# Editing a nanobody against ribosomal RNA large subunit methyltransferase H

The target is ribosomal RNA large subunit methyltransferase H from Epsilonproteobacteria.

Target sequence: MQINIYSIAKKDAKYQALLEELCMQCKQFGVEIKILNLLPQAVLKAQKISSAKAQQSYTQTFLPYIALPTALNLILHPTGHNYDSQSFAKLIESQHIVQFFIGGAFGFEESFVRLGKSVSLSAMTFNHKIAKLVLCEQIYRALSILHSHPYHK

Starting nanobody and first template, numbered sequentially along the chain: QWQLVESGGGLVQAGGSLRLSCTASGFTFSDYIMGWYRQTAGNEREWVAFIRDDGTAFYADSVKGRFTISRDNAKNTVYLQMNSLKPEDTAVYYCAALPPQGSVKPGERLAYWGQGTPVTVSS

Structure prediction before any mutation:
């Protein structure tokens, strides 16, 4: 299984070691996690103009990636479906390619959200750096459930 | 059992126009996001445009303002109108039926591909 995580973010070394450790542990289940941080100049400019322009720039940045026709595309969104650990494991079970999309500070426009399946990590709001870390931990937990690994009790 | 049949490719001079068509059978066309992709030798397939079942269209930056995707659900056909063609648009163009994004079952998320139609834009 290939898991790709795309985020509107600059690179941040602060959590990189923790992210790498979680990704390494997922390899024991035959799963490779690829994380791509995207912050093109067009996004930086759009964020200074308006929330609508920011959201449009996130869409345009992610369109080439969400256009992968065989992938399960999961869009992190506050009003998305909230899974428990068991149902989240079932969501990604037997998938070949899973892609997660984490928007910038202004969120996603609805036309983009409708290109994939909306997922919420929690009713609580996380900043994008913490959300990425939480996502990676939940992926590892889901894979542990699917493989009967003792990480999940 | 499913089929995607592409037509309209060929040789055209820079600044010219072509209209690609793709006719579908063997599946419920109106349920699918339809798309166009293109590929040059030695490169990965590049997304060009898609159109949702409701007619909402999205374009790659490289073709925005020059290409128009449309669909006719009654004829099970998707179109790509290509205007102001450039030598960089030279590729094999593929029609695709993308799986419904609400489906999570692996067997229900199969994409369908046409055989491709070559487009050559001469300078």
């Amino acid at each position: 299984m290939q898991i790709n995580i795309y985020s509107i973010a600059k690179k941040d070394a602060k959590y990189q070691a923790l992210l790498e450790e979680l990704c390494m542990q997922c390899k024991q289940f035959g799963v490779e996690i690829k994380i791509l941080n995207l912050l093109p100049q067009a996004v930086l400019k759009a964020q200074k103009i308006s929330s609508a322009k920011a959201q449009q720039s996130y869409t345009q940045t992610f369109l080439p990636y969400i256009a992968l026709p065989t992938a399960l595309n999961l869009i992190l969104h506050p009003t998305g479906h909230n899974y428990d650990s068991q149902s989240f494991a079932k969501l990604i079970e037997s998938q070949h390619i899973v892609q997660f999309f984490i928007g910038g500070a202004f969120g996603f426009e609805e036309s983009f959200v409708r290109l994939g399946k909306s997922v919420s990590l929690s009713a609580m709001t996380f900043n994008h750096k913490i959300a990425k870390l939480v996502l990676c931990e939940q992926i590892y937990r889901a894979l542990s459930i699917l493989h009967s690994h003792p990480y999940h009790k | 059992q499913w089929q995607l049949v592409e037509s309209g490719g060929g040789l055209v001079q820079a600044g010219g126009s072509l209209r690609l068509s793709c006719t579908a059978s063997g599946f419920t066309f109106s349920d699918y996001i339809m798309g166009w992709y293109r590929q040059t030798a030695g490169n990965e397939r590049e997304w060009v445009a898609f159109i949702r079942d409701d007619g909402t269209a999205f374009y790659a930056d490289s073709v925005k303002g020059r290409f128009t995707i449309s669909r006719d659900n009654a004829k099970n056909t998707v179109y790509l109108q290509m205007n102001s063609l450039k030598p960089e648009d030279t590729a094999v163009y593929y029609c695709a039926a993308l799986p419904p994004q609400g489906s999570v079952k692996p067997g229900e998320r199969l994409a369908y591909w046409g055989q491709g139609t070559p487009v050559t834009v001469s300078s």

All structures and effects on binding described here are computed predictions, not laboratory measurements.

## The CDR2 and CDR3 loops

Binder F58 rests on target T59, L63, S111 and L115, and binder P106 on target S94 and Q95. What does F58Y+P106G do?

Prediction: The calculation strongly disfavors it and finds no reliable pose. The added hydroxyl or a more flexible CDR3 could be responsible.

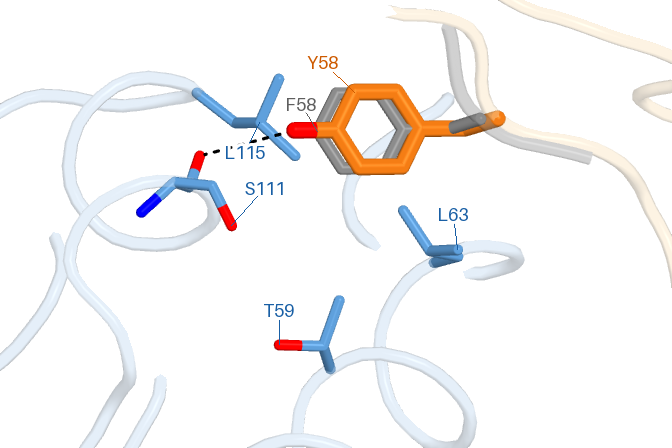
F58Y beside target T59, L63, S111 and L115, with the old side chain gray, the new one orange and target residues blue. In every panel, a dashed line is a polar contact in that particular model; the description keeps to bonds found in a majority of the models.

Binder R109 hydrogen-bonds to target Q95 and the backbone of T70 and A71, and leans on L72. How does R109P fare?

Prediction: The effect is strongly negative, leaving the pose uncertain. Proline cannot donate those hydrogen bonds, which this template probably needs.

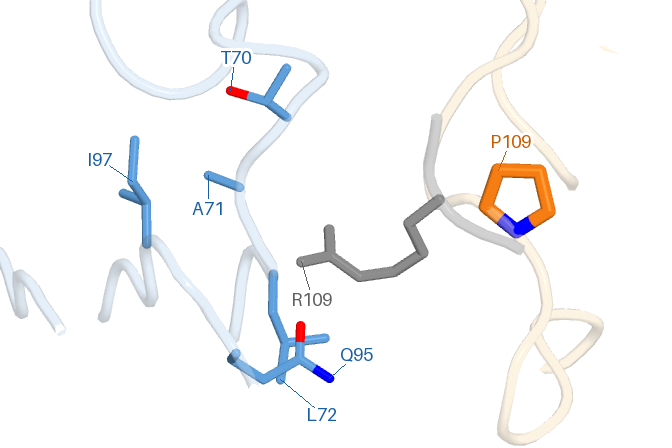
R109P near target T70, A71, L72 and Q95.

Binder F58 lies across target helices, and the backbone of its neighbor Y59 hydrogen-bonds to target Q60. What follows from F58V+Y59V?

Prediction: This mutant is strongly disfavored and cannot be placed reliably. Valine may cover too little of the helical surface, though either edit could be at fault.

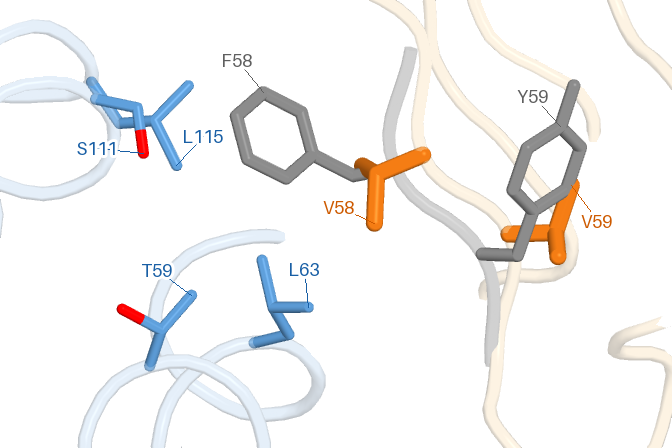
F58V+Y59V laid onto the template's pose, with target T59, L63, S111 and L115.

In CDR3, binder Q101 sits against target L115 and G116. What happens with Q101V?

Prediction: The effect is large and negative, and no clear pose emerges. A short, branched valine probably lacks the reach or polar tip needed here.

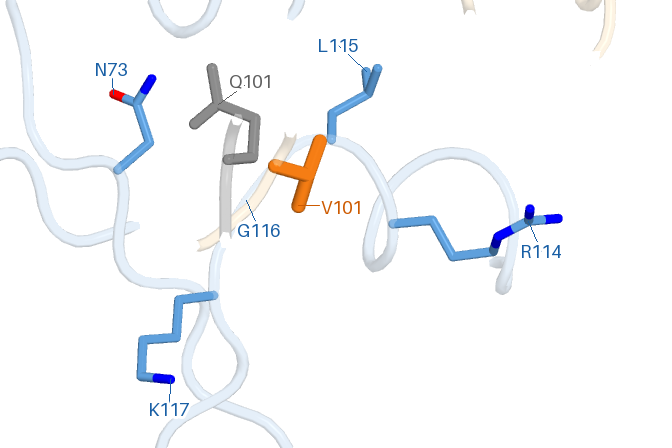
Q101V laid onto the template's pose, near target N73, L115 and G116.

The backbone of binder V104 hydrogen-bonds to target Q95, while binder R109 bonds to target T70, A71 and Q95. How does V104I+R109K compare?

Prediction: It is strongly disfavored, with no dependable placement. Both edits are conservative, but lysine may keep arginine's charge without reproducing its spread of hydrogen bonds.

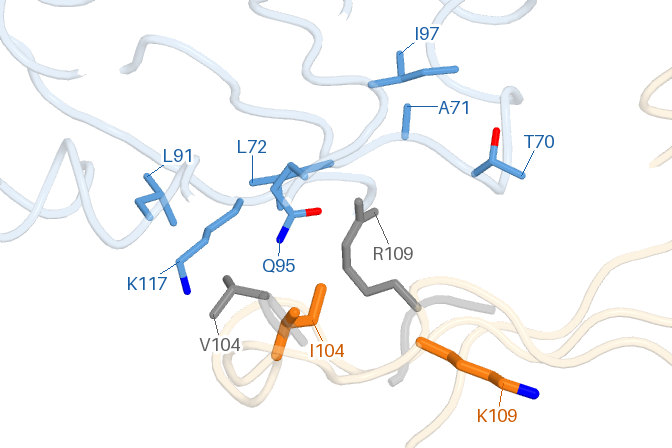
V104I+R109K with target T70, A71, L72 and Q95.

Binder A111 touches P69 in a target loop. What is the effect of A111M?

Prediction: The calculation strongly disfavors it and leaves the complex unresolved. There may be too little room for methionine beside the proline ring.

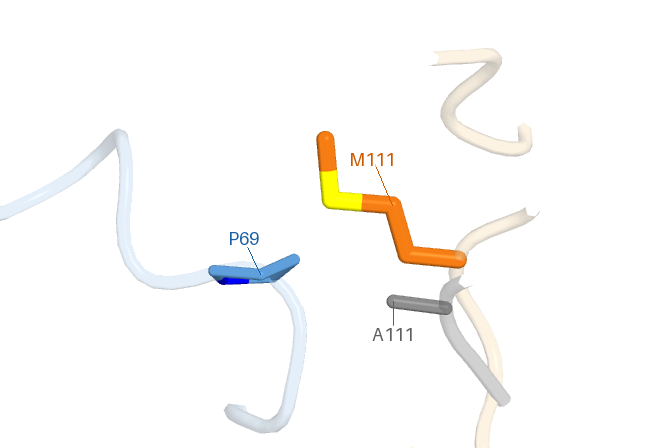
A111M beside target P69.

Binder R52 contacts target L115 and the like-charged R114, while binder F58 covers the nearby patch around target L63. What does R52W+F58T bring?

Prediction: The effect is strongly negative, without a trustworthy pose. Any relief of charge repulsion may be outweighed by tryptophan's bulk or the loss of the phenyl ring.

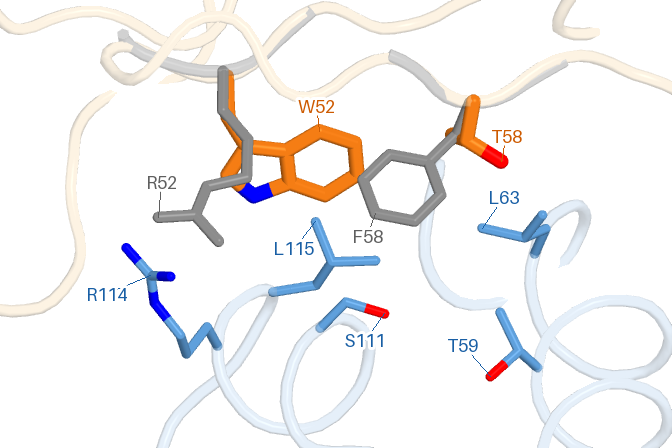
R52W+F58T laid onto the template's pose, with target L63, R114 and L115.

Binder P106 meets target S94 and Q95, and binder R109 links target Q95 with the T70 loop. How does P106S+R109N turn out?

Prediction: It is strongly disfavored, and its position is uncertain. Asparagine may be too short to bridge the target loops, and serine may loosen CDR3.

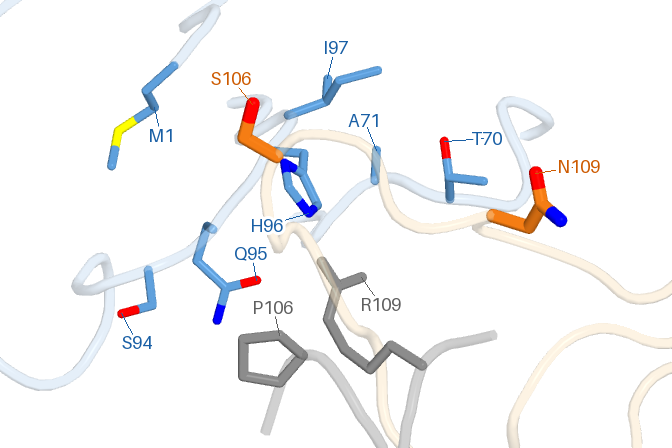
P106S+R109N laid onto the template's pose, near target T70, A71, S94 and Q95.

What if those same binder residues, both touching target Q95, undergo P106Y+R109P?

Prediction: The effect is strongly negative, with no settled pose. R109P was as damaging alone, so this says little about tyrosine.

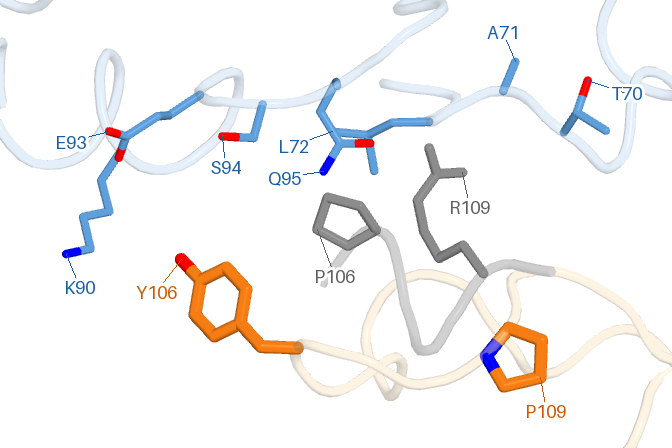
P106Y+R109P near target T70, A71, S94 and Q95.

Binder D54 forms a salt bridge with target R114, and binder V104 a backbone hydrogen bond with target Q95. What comes of D54E+V104L?

Prediction: The mutant is disfavored, and the pose shifts. Binder E54 has no lasting contact, while L104 only grazes target L72 and K117. Binder I33, Q101 and G102 gain contacts with target L115, N73 and K117, respectively, but binder Y59 and D61 release target Q60. The lost contacts may outweigh the gains.

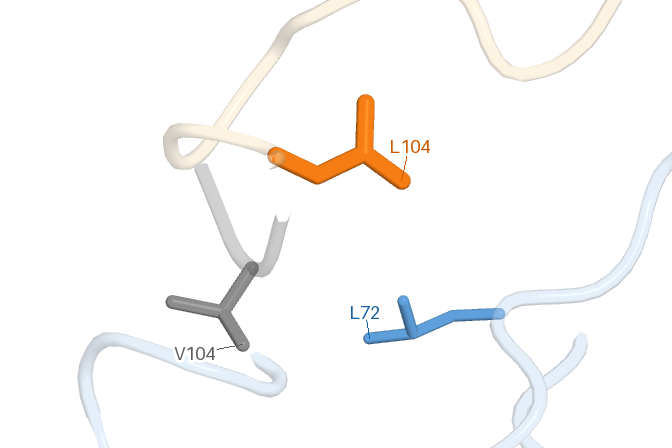
V104L near target L72, with the template laid onto the mutant's pose.

Binder S103 has no consistent partner, whereas binder R109 bonds to target T70, A71 and Q95. How does S103Y+R109S do?

Prediction: The calculation strongly disfavors it and offers no reliable arrangement. Serine probably cannot span arginine's contacts, though tyrosine may also interfere.

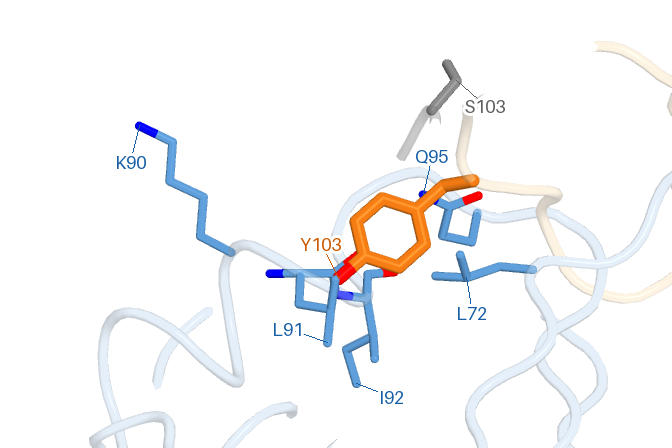
S103Y laid onto the template's pose, near target L72, L91 and Q95.

Binder F58 covers target L63 and L115, and the backbone of binder V104 bonds to target Q95. What about F58L+V104H?

Prediction: A large negative effect results, with the pose in doubt. Leucine may be a poor substitute for a flat ring, but histidine's role cannot be separated out.

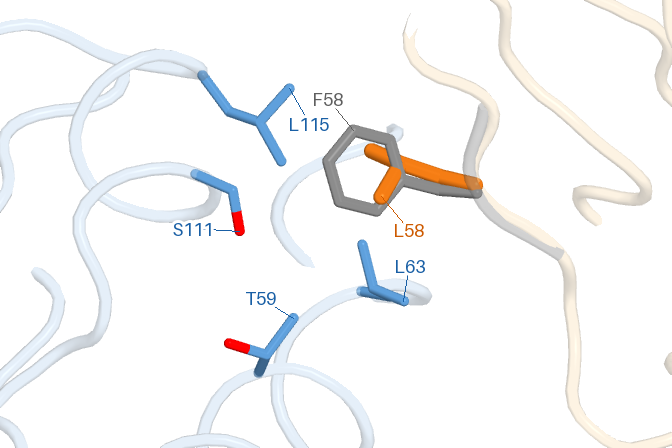
F58L laid onto the template's pose, with target T59, L63, S111 and L115.

## Around the target helix bearing R114

Binder R52 lies against target R114 and L115, bringing two positive charges close together. What does R52L do?

Prediction: It is favored and becomes the template. Binder L52 still rests against target R114, plausibly keeping nonpolar contact without the repulsion. Binder I33 now reaches target L115, and binder L110 meets target T70 and A71. Meanwhile, binder L98, P106 and R109 lose their packing against target P69, S94 and L72, respectively.

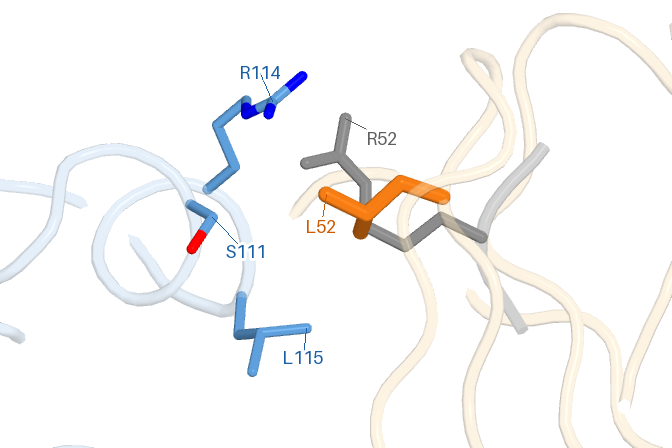
R52L beside target S111, R114 and L115.

Binder L52 now contacts target R114, and binder P106 only brushes target K90 and Q95. How does L52V+P106L compare?

Prediction: The effect is negative. Binder V52 scarcely reaches target R114 and L115, and binder L106 skims target S94, although binder L98 regains target P69. Valine may be too short, but the edits are not tested separately.

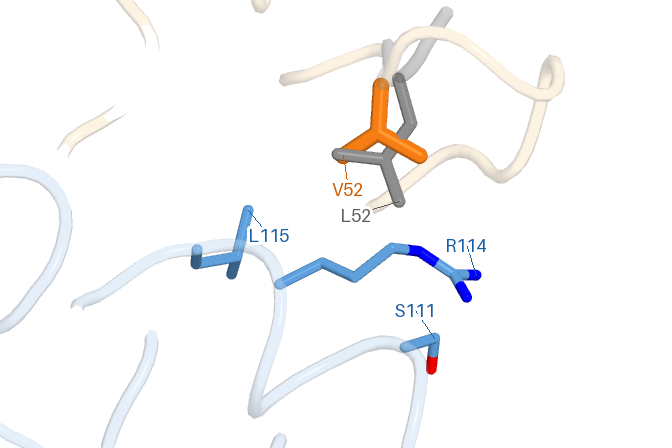
L52V beside target S111, R114 and L115.

With binder L52 against target R114, and binder Y59 lightly touching target Q60 and L63, what happens with L52E+Y59Q?

Prediction: It is strongly disfavored, and no convincing pose remains. An opposite charge near target R114 is thus no guarantee of improvement. Losing leucine's packing or the tyrosine ring may matter more.

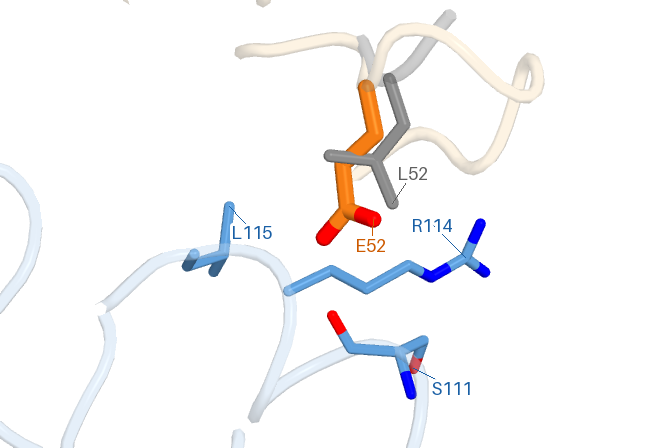
L52E laid onto the template's pose, near target S111, R114 and L115.

Binder F58 still spans target T59, L63, S111 and L115, while binder Y59 grazes target Q60 and L63. What does F58L+Y59R change?

Prediction: The effect is strongly negative. Binder L58 retains only target L63 and L115, and binder R59 finds no stable partner. The smaller footprint may explain part of the drop.

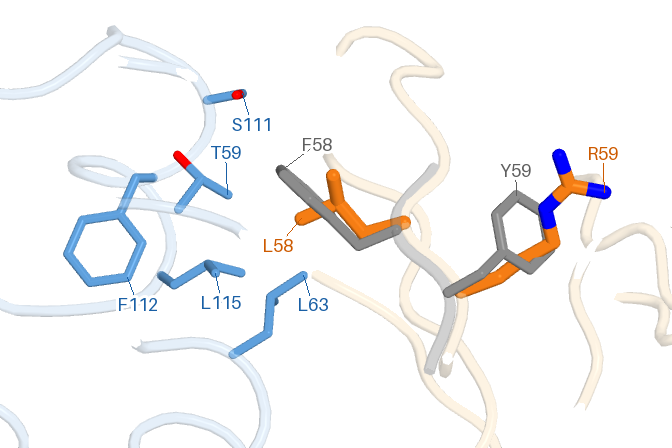
F58L+Y59R with target T59, L63, S111 and L115.

## The edges near target S111 and L72

Binder T56 just reaches target S111 and R114, and in this template binder R109 has no persistent contact. How does T56I+R109P fare?

Prediction: The calculation favors it, and both edits join the template. Binder I56 settles against target S111, while binder P109 makes no steady contact. The added packing may supply the gain. Proline, strongly disfavored earlier, is probably tolerated because arginine's hydrogen bonds no longer support the interface.

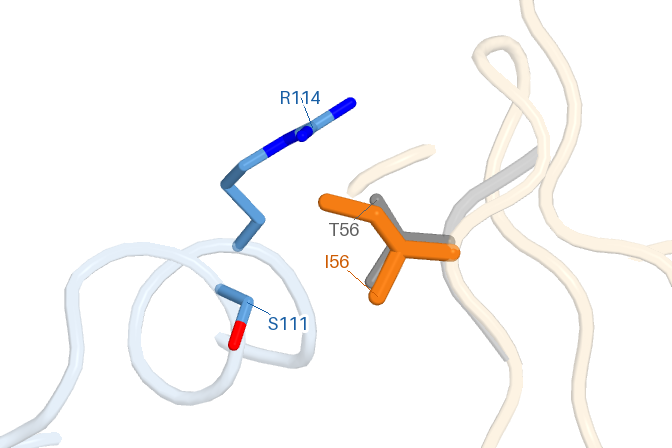
T56I beside target S111 and R114.

Neither binder V104 nor K105 consistently touches the target in this template. What is the effect of V104L+K105R?

Prediction: The effect is positive, and both edits are kept. Binder L104 brushes target L72, and binder R105 has no regular partner, so the contacts do little to explain the gain. V104L was disfavored alongside D54E on the first template, suggesting that context matters.

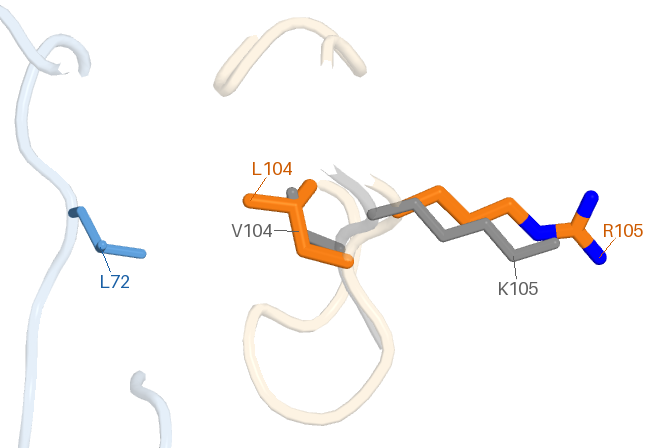
V104L+K105R near target L72.

## The whole interface

The best design carries R52L+T56I+V104L+K105R+R109P. The calculation strongly favors it over the start and models its interface with confidence.

Its sequence: QWQLVESGGGLVQAGGSLRLSCTASGFTFSDYIMGWYRQTAGNEREWVAFILDDGIAFYADSVKGRFTISRDNAKNTVYLQMNSLKPEDTAVYYCAALPPQGSLRPGEPLAYWGQGTPVTVSS

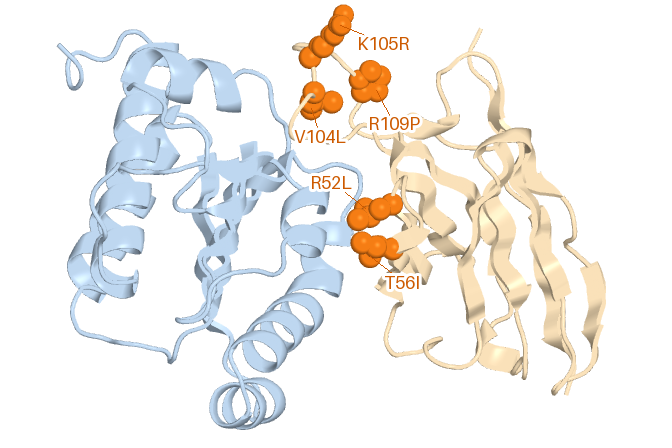
The whole complex, with the target pale blue, the binder pale orange and side chains that differ from the start as orange spheres.

The predictions favor a binder that covers the target's helical patch at L63, A67 and L115 with aromatic and other nonpolar side chains, here I33, W47, F50 and F58. Near target S111 and R114, they favor medium-sized nonpolar residues such as binder L52 and I56, with binder D53 and D54 forming salt bridges to target R114.

Along the neighboring target loop and strand, the modelled interface mixes packing with hydrogen bonds. Binder Y37 and W113 rest on target P69, and Y37 also bonds to the backbone of target A67. Binder L110 covers target T70 and A71, and the long, polar binder Q101 bonds to the backbone of target A71 and N73.

On the binder, the predictions argue against arginine at 52, valine at 101 and methionine at 111. They also favor keeping F58 and D54, although every replacement of these came with a second edit. Binder R109 appears worth keeping as long as it hydrogen-bonds to the target loops, and replaceable once other residues carry that part of the interface.